# Side-chain swaps in a minibinder against an archaeal DUF3892 protein

A leucine in a loop between two strands sat at the center of this site on the target, an archaeal DUF3892 domain-containing protein. The binder was a 94-residue minibinder. Nobody measured binding here: the structures and the outcomes were all computed predictions.

Target sequence: MAKWADYLISEVKYGKNHLIEEVKFHTDVDGVISEPKMVDRSQIAHNVKNGKTYRIIFHSLKGWKLGNLINVLRVSGDYFIRIDKNKVDRDFLGQIPEF

Starting binder: QSLKSLKQFLPLKKEVYPLIDELVEIAKEKGKSSEEFHKVVNEISLKIQKAPKDVQKRVLKAIKANKYIYENVLKEYIPDEDEEVIKYKLPNNQ

This is the structural model for those sequences.
Amino acid sequence: MAKWADYLISEVKYGKNHLIEEVKFHTDVDGVISEPKMVDRSQIAHNVKNGKTYRIIFHSLKGWKLGNLINVLRVSGDYFIRIDKNKVDRDFLGQIPEF
Amino acid sequence: QSLKSLKQFLPLKKEVYPLIDELVEIAKEKGKSSEEFHKVVNEISLKIQKAPKDVQKRVLKAIKANKYIYENVLKEYIPDEDEEVIKYKLPNNQ
């Protein structure tokens, strides 16, 4: 089990209606943060539903800075992926880089 | 403070400061969210990480003393003492 979260997100690509298209994510393998891989929105939501955790990470001069856990929020029959608990119809992973 | 710390600080500063100048130029040309910017951030971080902890603190303090560069380019890239970080794994002899 990863010390901080199951998956760590460093970058996001937003698509239509400011919904996540893809993220770059990493895993913690024996104290080493992996090279990034890509995953799409539906897979993130599926993983969270199945009990996996995602957390934001930021570049810094001291290594990766640990950010917030993400939430999958239901709004009017849809879901949205956010670092806060605001029930709005947009995804938002904070101030991480977009690719 | 110690003479040993100063002898390690000055060469590290000489190595790091040209990279900070590069960050300023990349920020102007491509923005701080660019891959190019973050590659240089990571390079600086690895160089600092190799030094003893007192030397690391001294270099970061010197960077913060340049208020223009700190406030405009680097503030979000220098975590506070209480912020949790995950150190980069150092390369095995390159």
């Amino acid at each position: 089990m990863a010390k901080w979260a199951d998956y760590l997100i460093s970058e996001v690509k937003y698509g239509k209606n400011h919904l996540i298209e893809e993220v770059k994510f990493h895993t913690d393998v024996d104290g080493v943060i992996s090279e990034p891989k890509m995953v799409d929105r539906s897979q993130i939501a599926h993983n969270v539903k199945n009990g996996k955790t995602y957390r934001i990470i930021f570049h810094s001069l001291k290594g990766w800075k640990l950010g917030n856990l993400i939430n999958v929020l239901r709004v009017s029959g849809d879901y949205f992926i956010r670092i806060d608990k605001n029930k709005v119809d947009r995804d938002f992973l904070g101030q991480i880089p977009e690719f | 403070q110690s003479l040993k710390s100063l002898k390690q600080f000055l060469p590290l500063k000489k190595e790091v400061y040209p990279l900070i100048d590069e960050l300023v130029e990349i920020a102007k040309e491509k923005g701080k969210s660019s891959e190019e910017f973050h590659k240089v951030v990571n390079e600086i971080s690895l160089k600092i990480q190799k030094a003893p902890k007192d030397v690391q603190k001294r270099v970061l303090k010197a960077i913060k003393a340049n208020k223009y560069i700190y406030e405009n380019v680097l503030k979000e890239y220098i975590p506070d003492e209480d912020e949790e970080v995950i150190k980069y794994k150092l390369p095995n002899n390159q």

That leucine was target Leu61. The starting binder surrounded it with Ile44 and Ser45 from helix 2, Leu60 from helix 3, and Tyr77 and Ile78 from a long loop. Further along, the same loop made backbone hydrogen bonds with target Trp64 and Leu66.

Below, target residues are always labeled as such, and all others belong to the binder. Each variant was compared with the reference, meaning the best design up to that point.

## S45H + E84W

Taken as a pair, S45H + E84W appeared to strongly disfavor binding in the prediction. Ser45 had hydrogen-bonded to the backbone of target Leu61 and Gly63, and loop residue Glu84 to target Trp4. The variant could not be placed reliably. Histidine may have been too large for serine's spot, though the tryptophan could also have contributed. The starting design remained the reference.

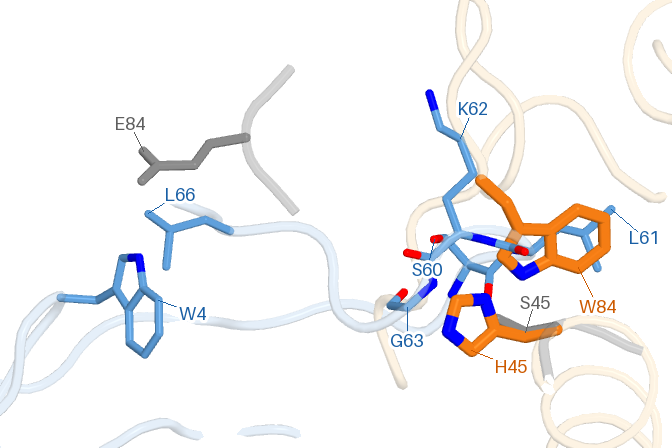
S45H + E84W overlaid on the reference pose, with old side chains in gray, new ones in orange, and target residues, including Trp4, Leu61 and Gly63, in blue. Throughout, dashed lines are the polar contacts of just the one model drawn; only those that persist from model to model count as bonds in the text.

## E35M + V41I

Modeling suggested that, upon E35M + V41I, the binder gained affinity for the target. On helix 2, Glu35 had lacked a steady partner, whereas Met35 packed against target Glu11. Val41 had touched only target Ser60, and the larger Ile41 also reached target His59 and Leu61. Tyr88 picked up a hydrogen bond to target His59 as Asn42 lost its own. Fuller packing and removal of a negative charge near a glutamate were both plausible reasons. Both swaps were carried forward.

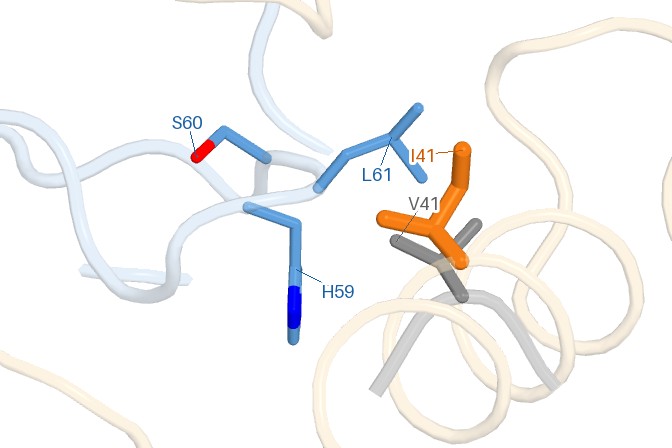
V41I beside target His59, Ser60 and Leu61.

## M35F + I86V

Here's what M35F + I86V did to this binder: it sharply lowered predicted affinity. Phe35 lost methionine's contact with target Glu11. In the loop, Val86 packed against target Trp4 and Trp64 but lacked isoleucine's contact with target Ile33 and its backbone bond to target Trp64. The binder also shifted, breaking the Ser45 bond to target Leu61. Either swap could have triggered that, and neither was kept.

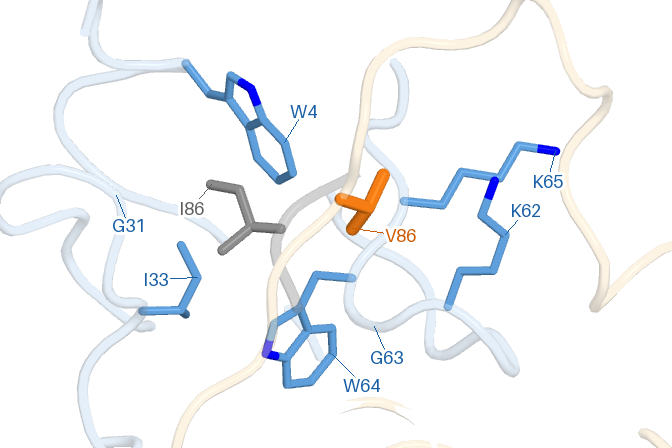
I86V with target Trp4, Ile33 and Trp64.

## I48M + I78W

Together, I48M + I78W appeared to weigh heavily against modeled binding. Met48, on helix 2, only grazed the target, as isoleucine had. Trp78 kept the loop's contact with target Leu61 and added a backbone bond to target Lys65, but the binder moved, and Ile41 and Ser45 lost their hold on target Leu61. The large ring may have crowded them out. The reference stood.

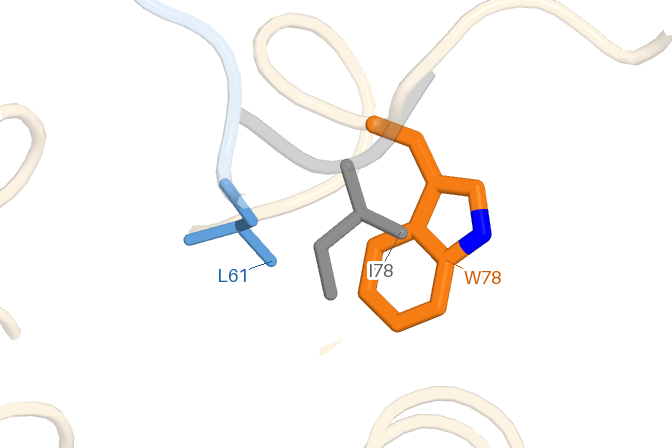
I78W next to target Leu61.

## H38M + V85M

With H38M + V85M, modeling suggested that the binder lost much of its affinity. His38 on helix 2 had rested against target His59 and Pro97, and Val85 in the loop against target Lys62. No dependable bound arrangement emerged, so the contacts could not show which methionine was responsible. Both were dropped.

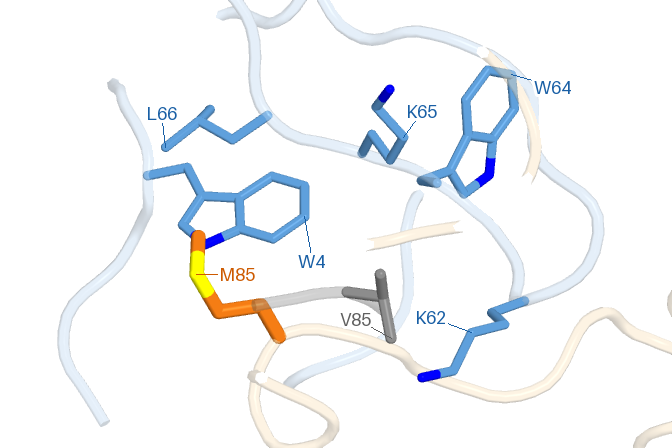
V85M superimposed on the reference pose near target Lys62, Trp64 and Lys65.

## Y77P + I86Y

The predicted effect of Y77P + I86Y was a steep fall in affinity. Both loop positions had made backbone hydrogen bonds, Tyr77 with target Leu61 and Ile86 with target Trp64, and the variant's placement was uncertain. Proline restricts the backbone and has no amide hydrogen to donate, while tyrosine may have been too bulky beside target Trp4 and Ile33. Neither swap was retained.

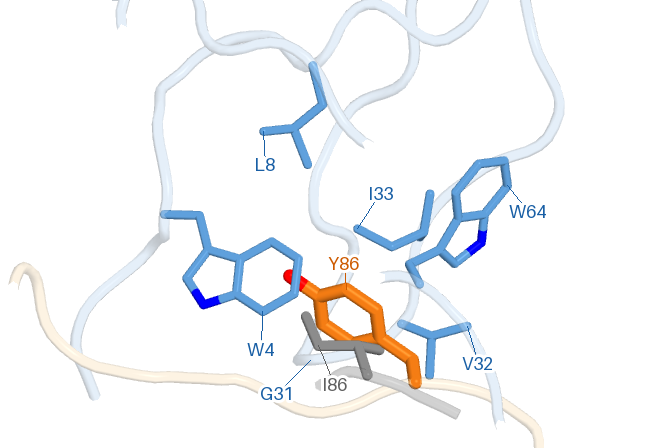
I86Y among target Trp4, Ile33 and Trp64.

## I44V + I63V

Taken together, I44V + I63V appeared to favor binding in the model. Each swap removed one carbon near target Leu61. Val44 on helix 2 still packed against it, and Val63 on helix 3 still only brushed it. Tyr88 lost a hydrogen bond to the backbone of target Ser60, so the contacts offered no clear explanation for the gain. This variant became the reference.

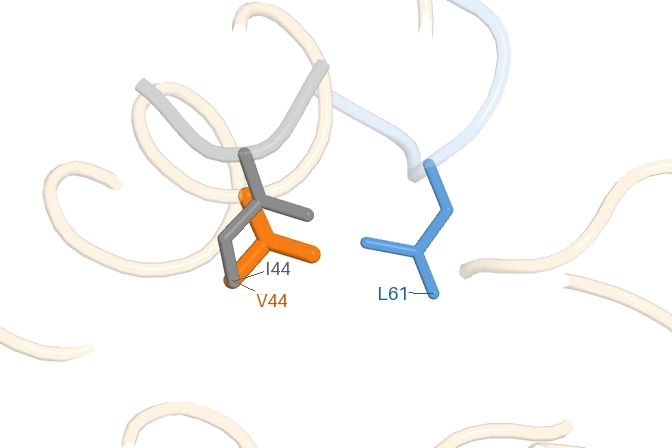
I44V alongside target Leu61.

## H38W + V63W

Modeling indicated that, upon H38W + V63W, the binder lost a great deal of affinity. Trp38 kept histidine's contact with target Pro97 and added target His59, while Trp63 packed against target Leu61, which valine had hardly reached. Elsewhere, Met35 came off target Pro97, Ile41 came off target His59, and Glu76 lost its backbone bond to target Lys65. The rings may have made their contacts at their neighbors' expense. The pair was set aside.

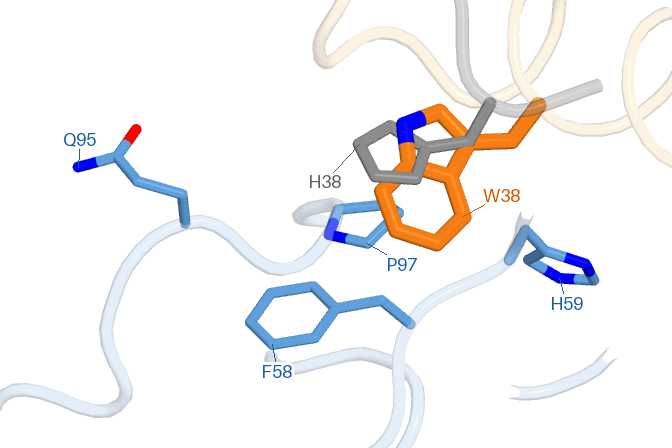
H38W with target Phe58, His59, Gln95 and Pro97.

## M35Y + I86L

Here's what M35Y + I86L did: it cut computed affinity severely. Met35 had been touching target Glu11, Pro97 and Phe99, and tyrosine missed the proline. Leu86 preserved isoleucine's contacts and added target Met1, while Pro79 lost a backbone bond to target Lys62. These modest changes did not account well for so large a drop. The reference kept Met35 and Ile86.

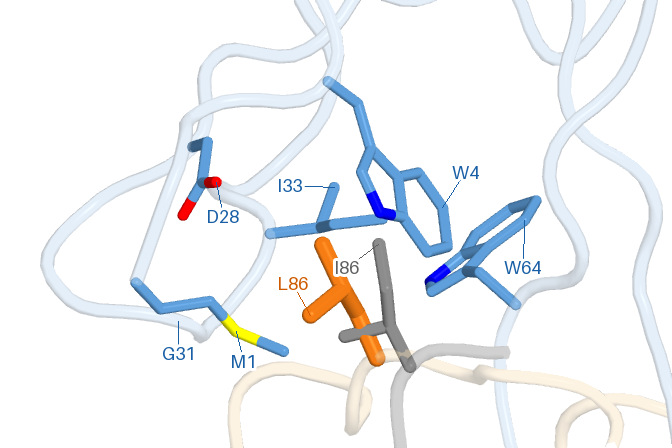
I86L near target Met1, Trp4, Ile33 and Trp64.

## S45W + I48V

As a pair, S45W + I48V appeared highly unfavorable for predicted binding. Ser45 had hydrogen-bonded to the backbone of target Ser60, Leu61 and Gly63, whereas Ile48 had only skimmed target Leu61. The model gave no trustworthy complex. Burying tryptophan where a small residue sat against the target backbone seemed the likelier problem, although the swaps were not separated. Both were discarded.

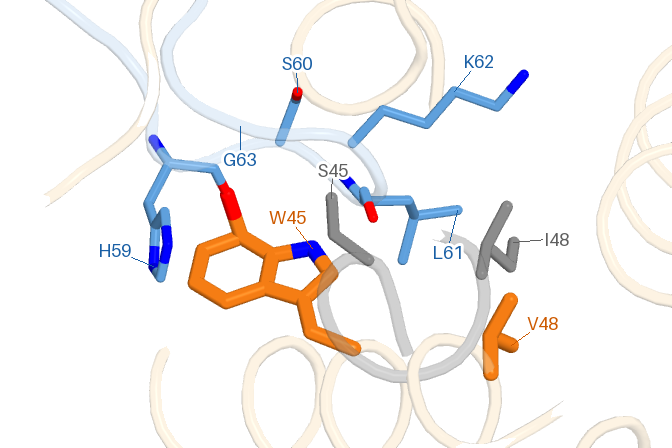
S45W + I48V beside the target stretch from His59 to Gly63.

## I41G + Y88L

Upon I41G + Y88L, the binder was predicted to lose affinity by a wide margin. Ile41 had covered target His59, Ser60 and Leu61. Loop residue Tyr88 had hydrogen-bonded to target His59 and lain against target Gly63 and Trp64. The variant found no convincing position. Glycine removes the side chain and tends to destabilize helices, and leucine lacks tyrosine's ring and hydroxyl, so either could have hurt. Neither went forward.

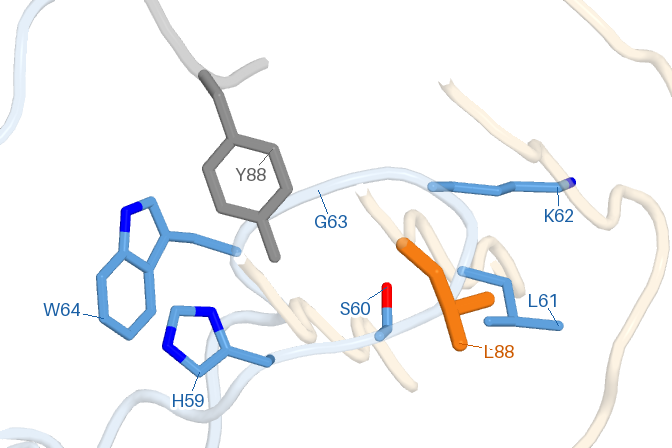
Y88L laid over the reference pose, with target His59, Gly63 and Trp64.

## N42L + V44I

Here's what N42L + V44I did to the binder: it raised predicted affinity. Leu42 on helix 2 packed against target His59, as asparagine had, and position 44 returned to isoleucine, still against target Leu61. Lys87 gained a hydrogen bond to the backbone of target Lys62, while Lys89 left target Val32. Leucine may have suited the histidine ring better than an amide that no longer bonded to it, but its share of the gain was not isolated. This became the new reference.

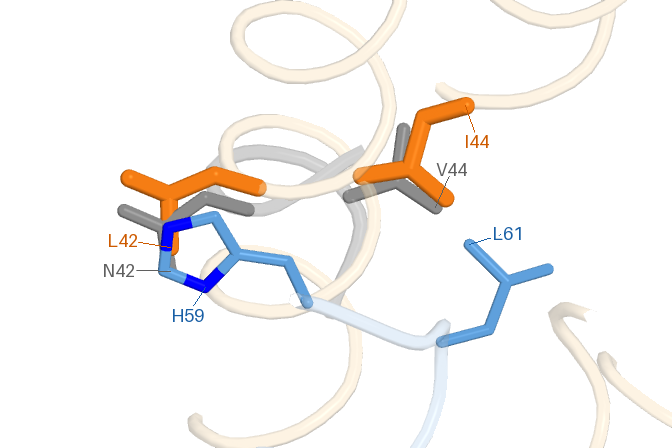
N42L + V44I with target His59 and Leu61.

## I48R + P79I

In combination, I48R + P79I appeared to disfavor modeled binding strongly. Pro79 in the loop had nestled against target Ser60, Lys62 and Lys65, while Ile48 lay at the fringe of target Leu61. With no reliable complex to inspect, the possible causes included lost loop rigidity and a new charge near a hydrophobic patch. The reference was unchanged.

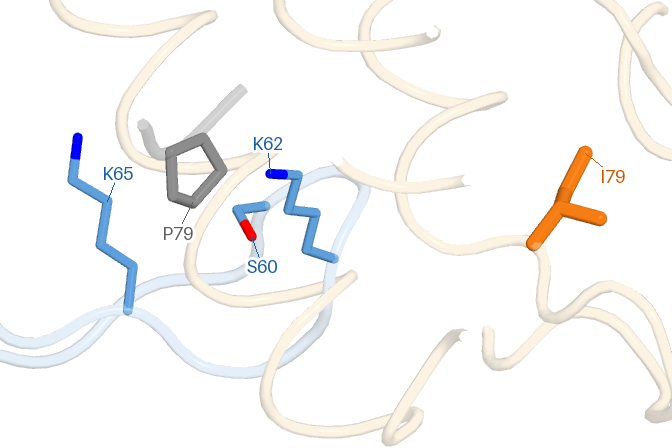
P79I overlaid on the reference pose beside target Ser60, Lys62 and Lys65.

## I44Y + E81Y

Modeling suggested that I44Y + E81Y cost the binder much of its affinity. Ile44 had packed directly against target Leu61, and loop residue Glu81 had made only glancing contact with target Lys62. How the variant would sit remained unresolved. Since isoleucine and valine had both fitted at 44, tyrosine may have exceeded the available room. Neither swap was adopted.

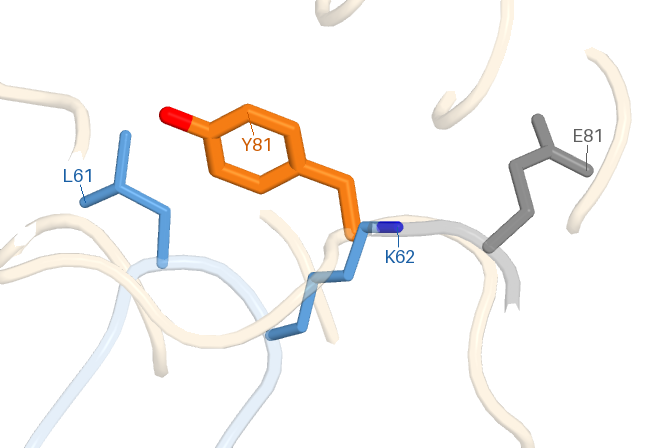
E81Y placed on the reference pose near target Leu61 and Lys62.

## S33Q + I48W

What S33Q + I48W did was lower expected affinity considerably. Gln33, in the loop before helix 2, touched target Gln95 just as serine had, and Trp48 engaged target Leu61 as faintly as isoleucine. The losses lay elsewhere: Met35 left target Phe99, and Leu60 left target Leu61 and Lys62. Added bulk may have disturbed the helices' packing. The pair was not kept.

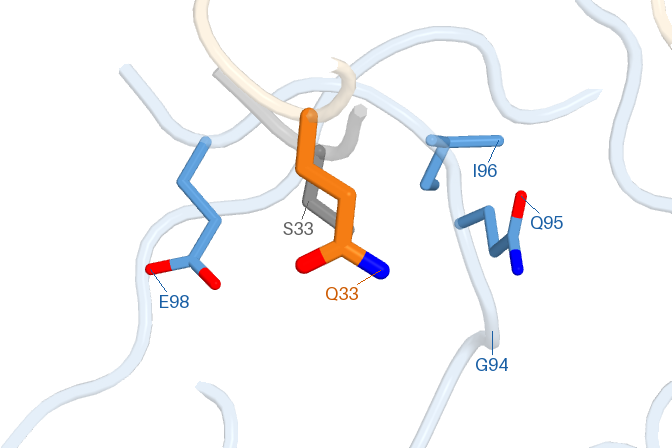
S33Q with target Gly94, Gln95, Ile96 and Glu98.

## L42Q + I86P

Taken jointly, L42Q + I86P appeared very damaging to predicted binding. Gln42 still met target His59. Pro86 reached new partners in target Ile57 and Leu66, but the backbone bond to target Trp64 disappeared, consistent with proline's missing amide hydrogen. The Glu83 salt bridge to target Lys65 and the Glu84 bond to target Trp4 went too, suggesting a loosened loop. The reference stayed in place.

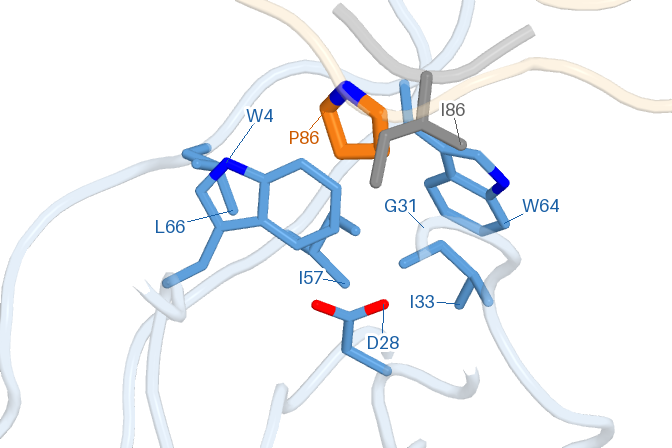
I86P among target Trp4, Ile33, Ile57, Trp64 and Leu66.

## S45V + E76Q

Modeling suggested that, upon S45V + E76Q, the binder suffered a large loss of affinity. Gln76 in the loop kept glutamate's backbone bond to target Lys65. Val45 packed against target Ser60, Leu61 and Lys62 but made none of serine's hydrogen bonds. That pointed toward the missing hydroxyl, without excluding an effect of the charge removed at 76. Both swaps were left behind.

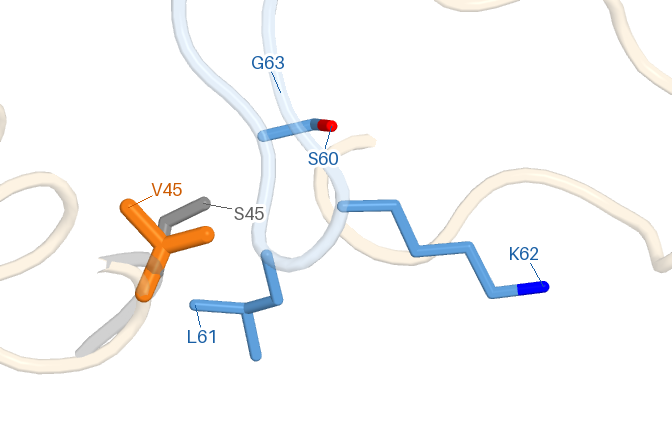
S45V beside target Ser60, Leu61, Lys62 and Gly63.

## S33Y + E84L

Here's what S33Y + E84L did to this binder: it left predicted affinity about the same. Tyr33 maintained the contact with target Gln95. Leu84 traded glutamate's hydrogen bond to target Trp4 for packing against target Trp4 and Leu66, plus a backbone bond to the latter. Lys89 regained target Val32, while His38 and Lys87 lost bonds to the target backbone. Gains and losses may have canceled, and the reference was retained.

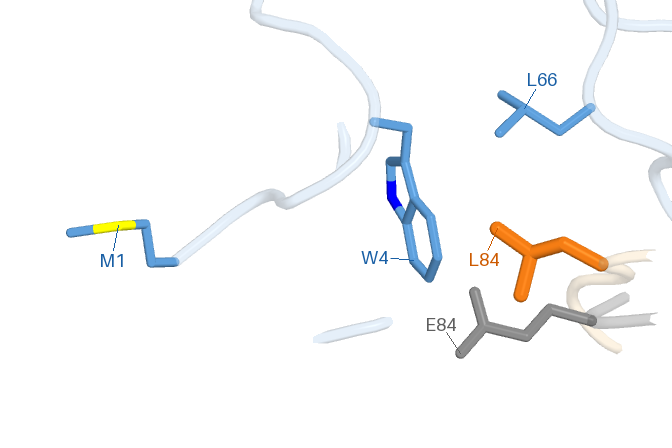
E84L near target Met1, Trp4 and Leu66.

## The resulting design and what this target wants

The best design came from the N42L + V44I variant. It differed from the start by E35M + V41I + N42L + I63V and was predicted to bind far better, with a confidently modeled interface.

Final binder: QSLKSLKQFLPLKKEVYPLIDELVEIAKEKGKSSMEFHKVILEISLKIQKAPKDVQKRVLKAVKANKYIYENVLKEYIPDEDEEVIKYKLPNNQ

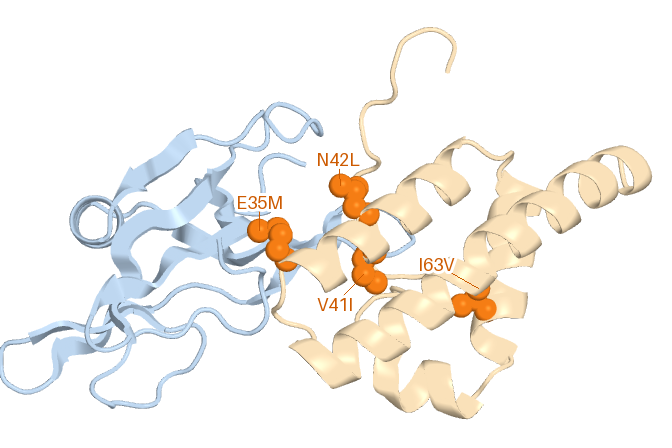
The whole final complex, with the target in pale blue, the binder in pale orange, and side chains that differ from the start as orange spheres.

Because the swaps came in pairs, preferences at single positions remain inferences. The predictions favored a close aliphatic collar around target Leu61, built from Ile41, Leu60, Ile78 and isoleucine or valine at 44, with a small, polar Ser45 bonding to the target backbone. Along helix 2, they favored Leu42 against target His59, His38 against target Pro97, and a flexible Met35 spanning target Glu11, Pro97 and Phe99.

In the long loop, the preferred designs kept Pro79, the backbone bonds of Tyr77 and Ile86, the Ile86 side chain against target Trp4 and Ile33, and Tyr88 at target His59. Positions 33 and 84 were more forgiving, accepting tyrosine and leucine together.

The predictions argued against replacing Ser45 or Ile86, putting proline where the backbone bonded to the target, and introducing large aromatics at 35, 38, 44, 48, 63 or 78. Every variant that altered Ile48 also fared poorly, despite its faint contact. Overall, they favored moderately sized side chains that fitted around the target's leucine loop and left its backbone hydrogen bonds to the binder intact.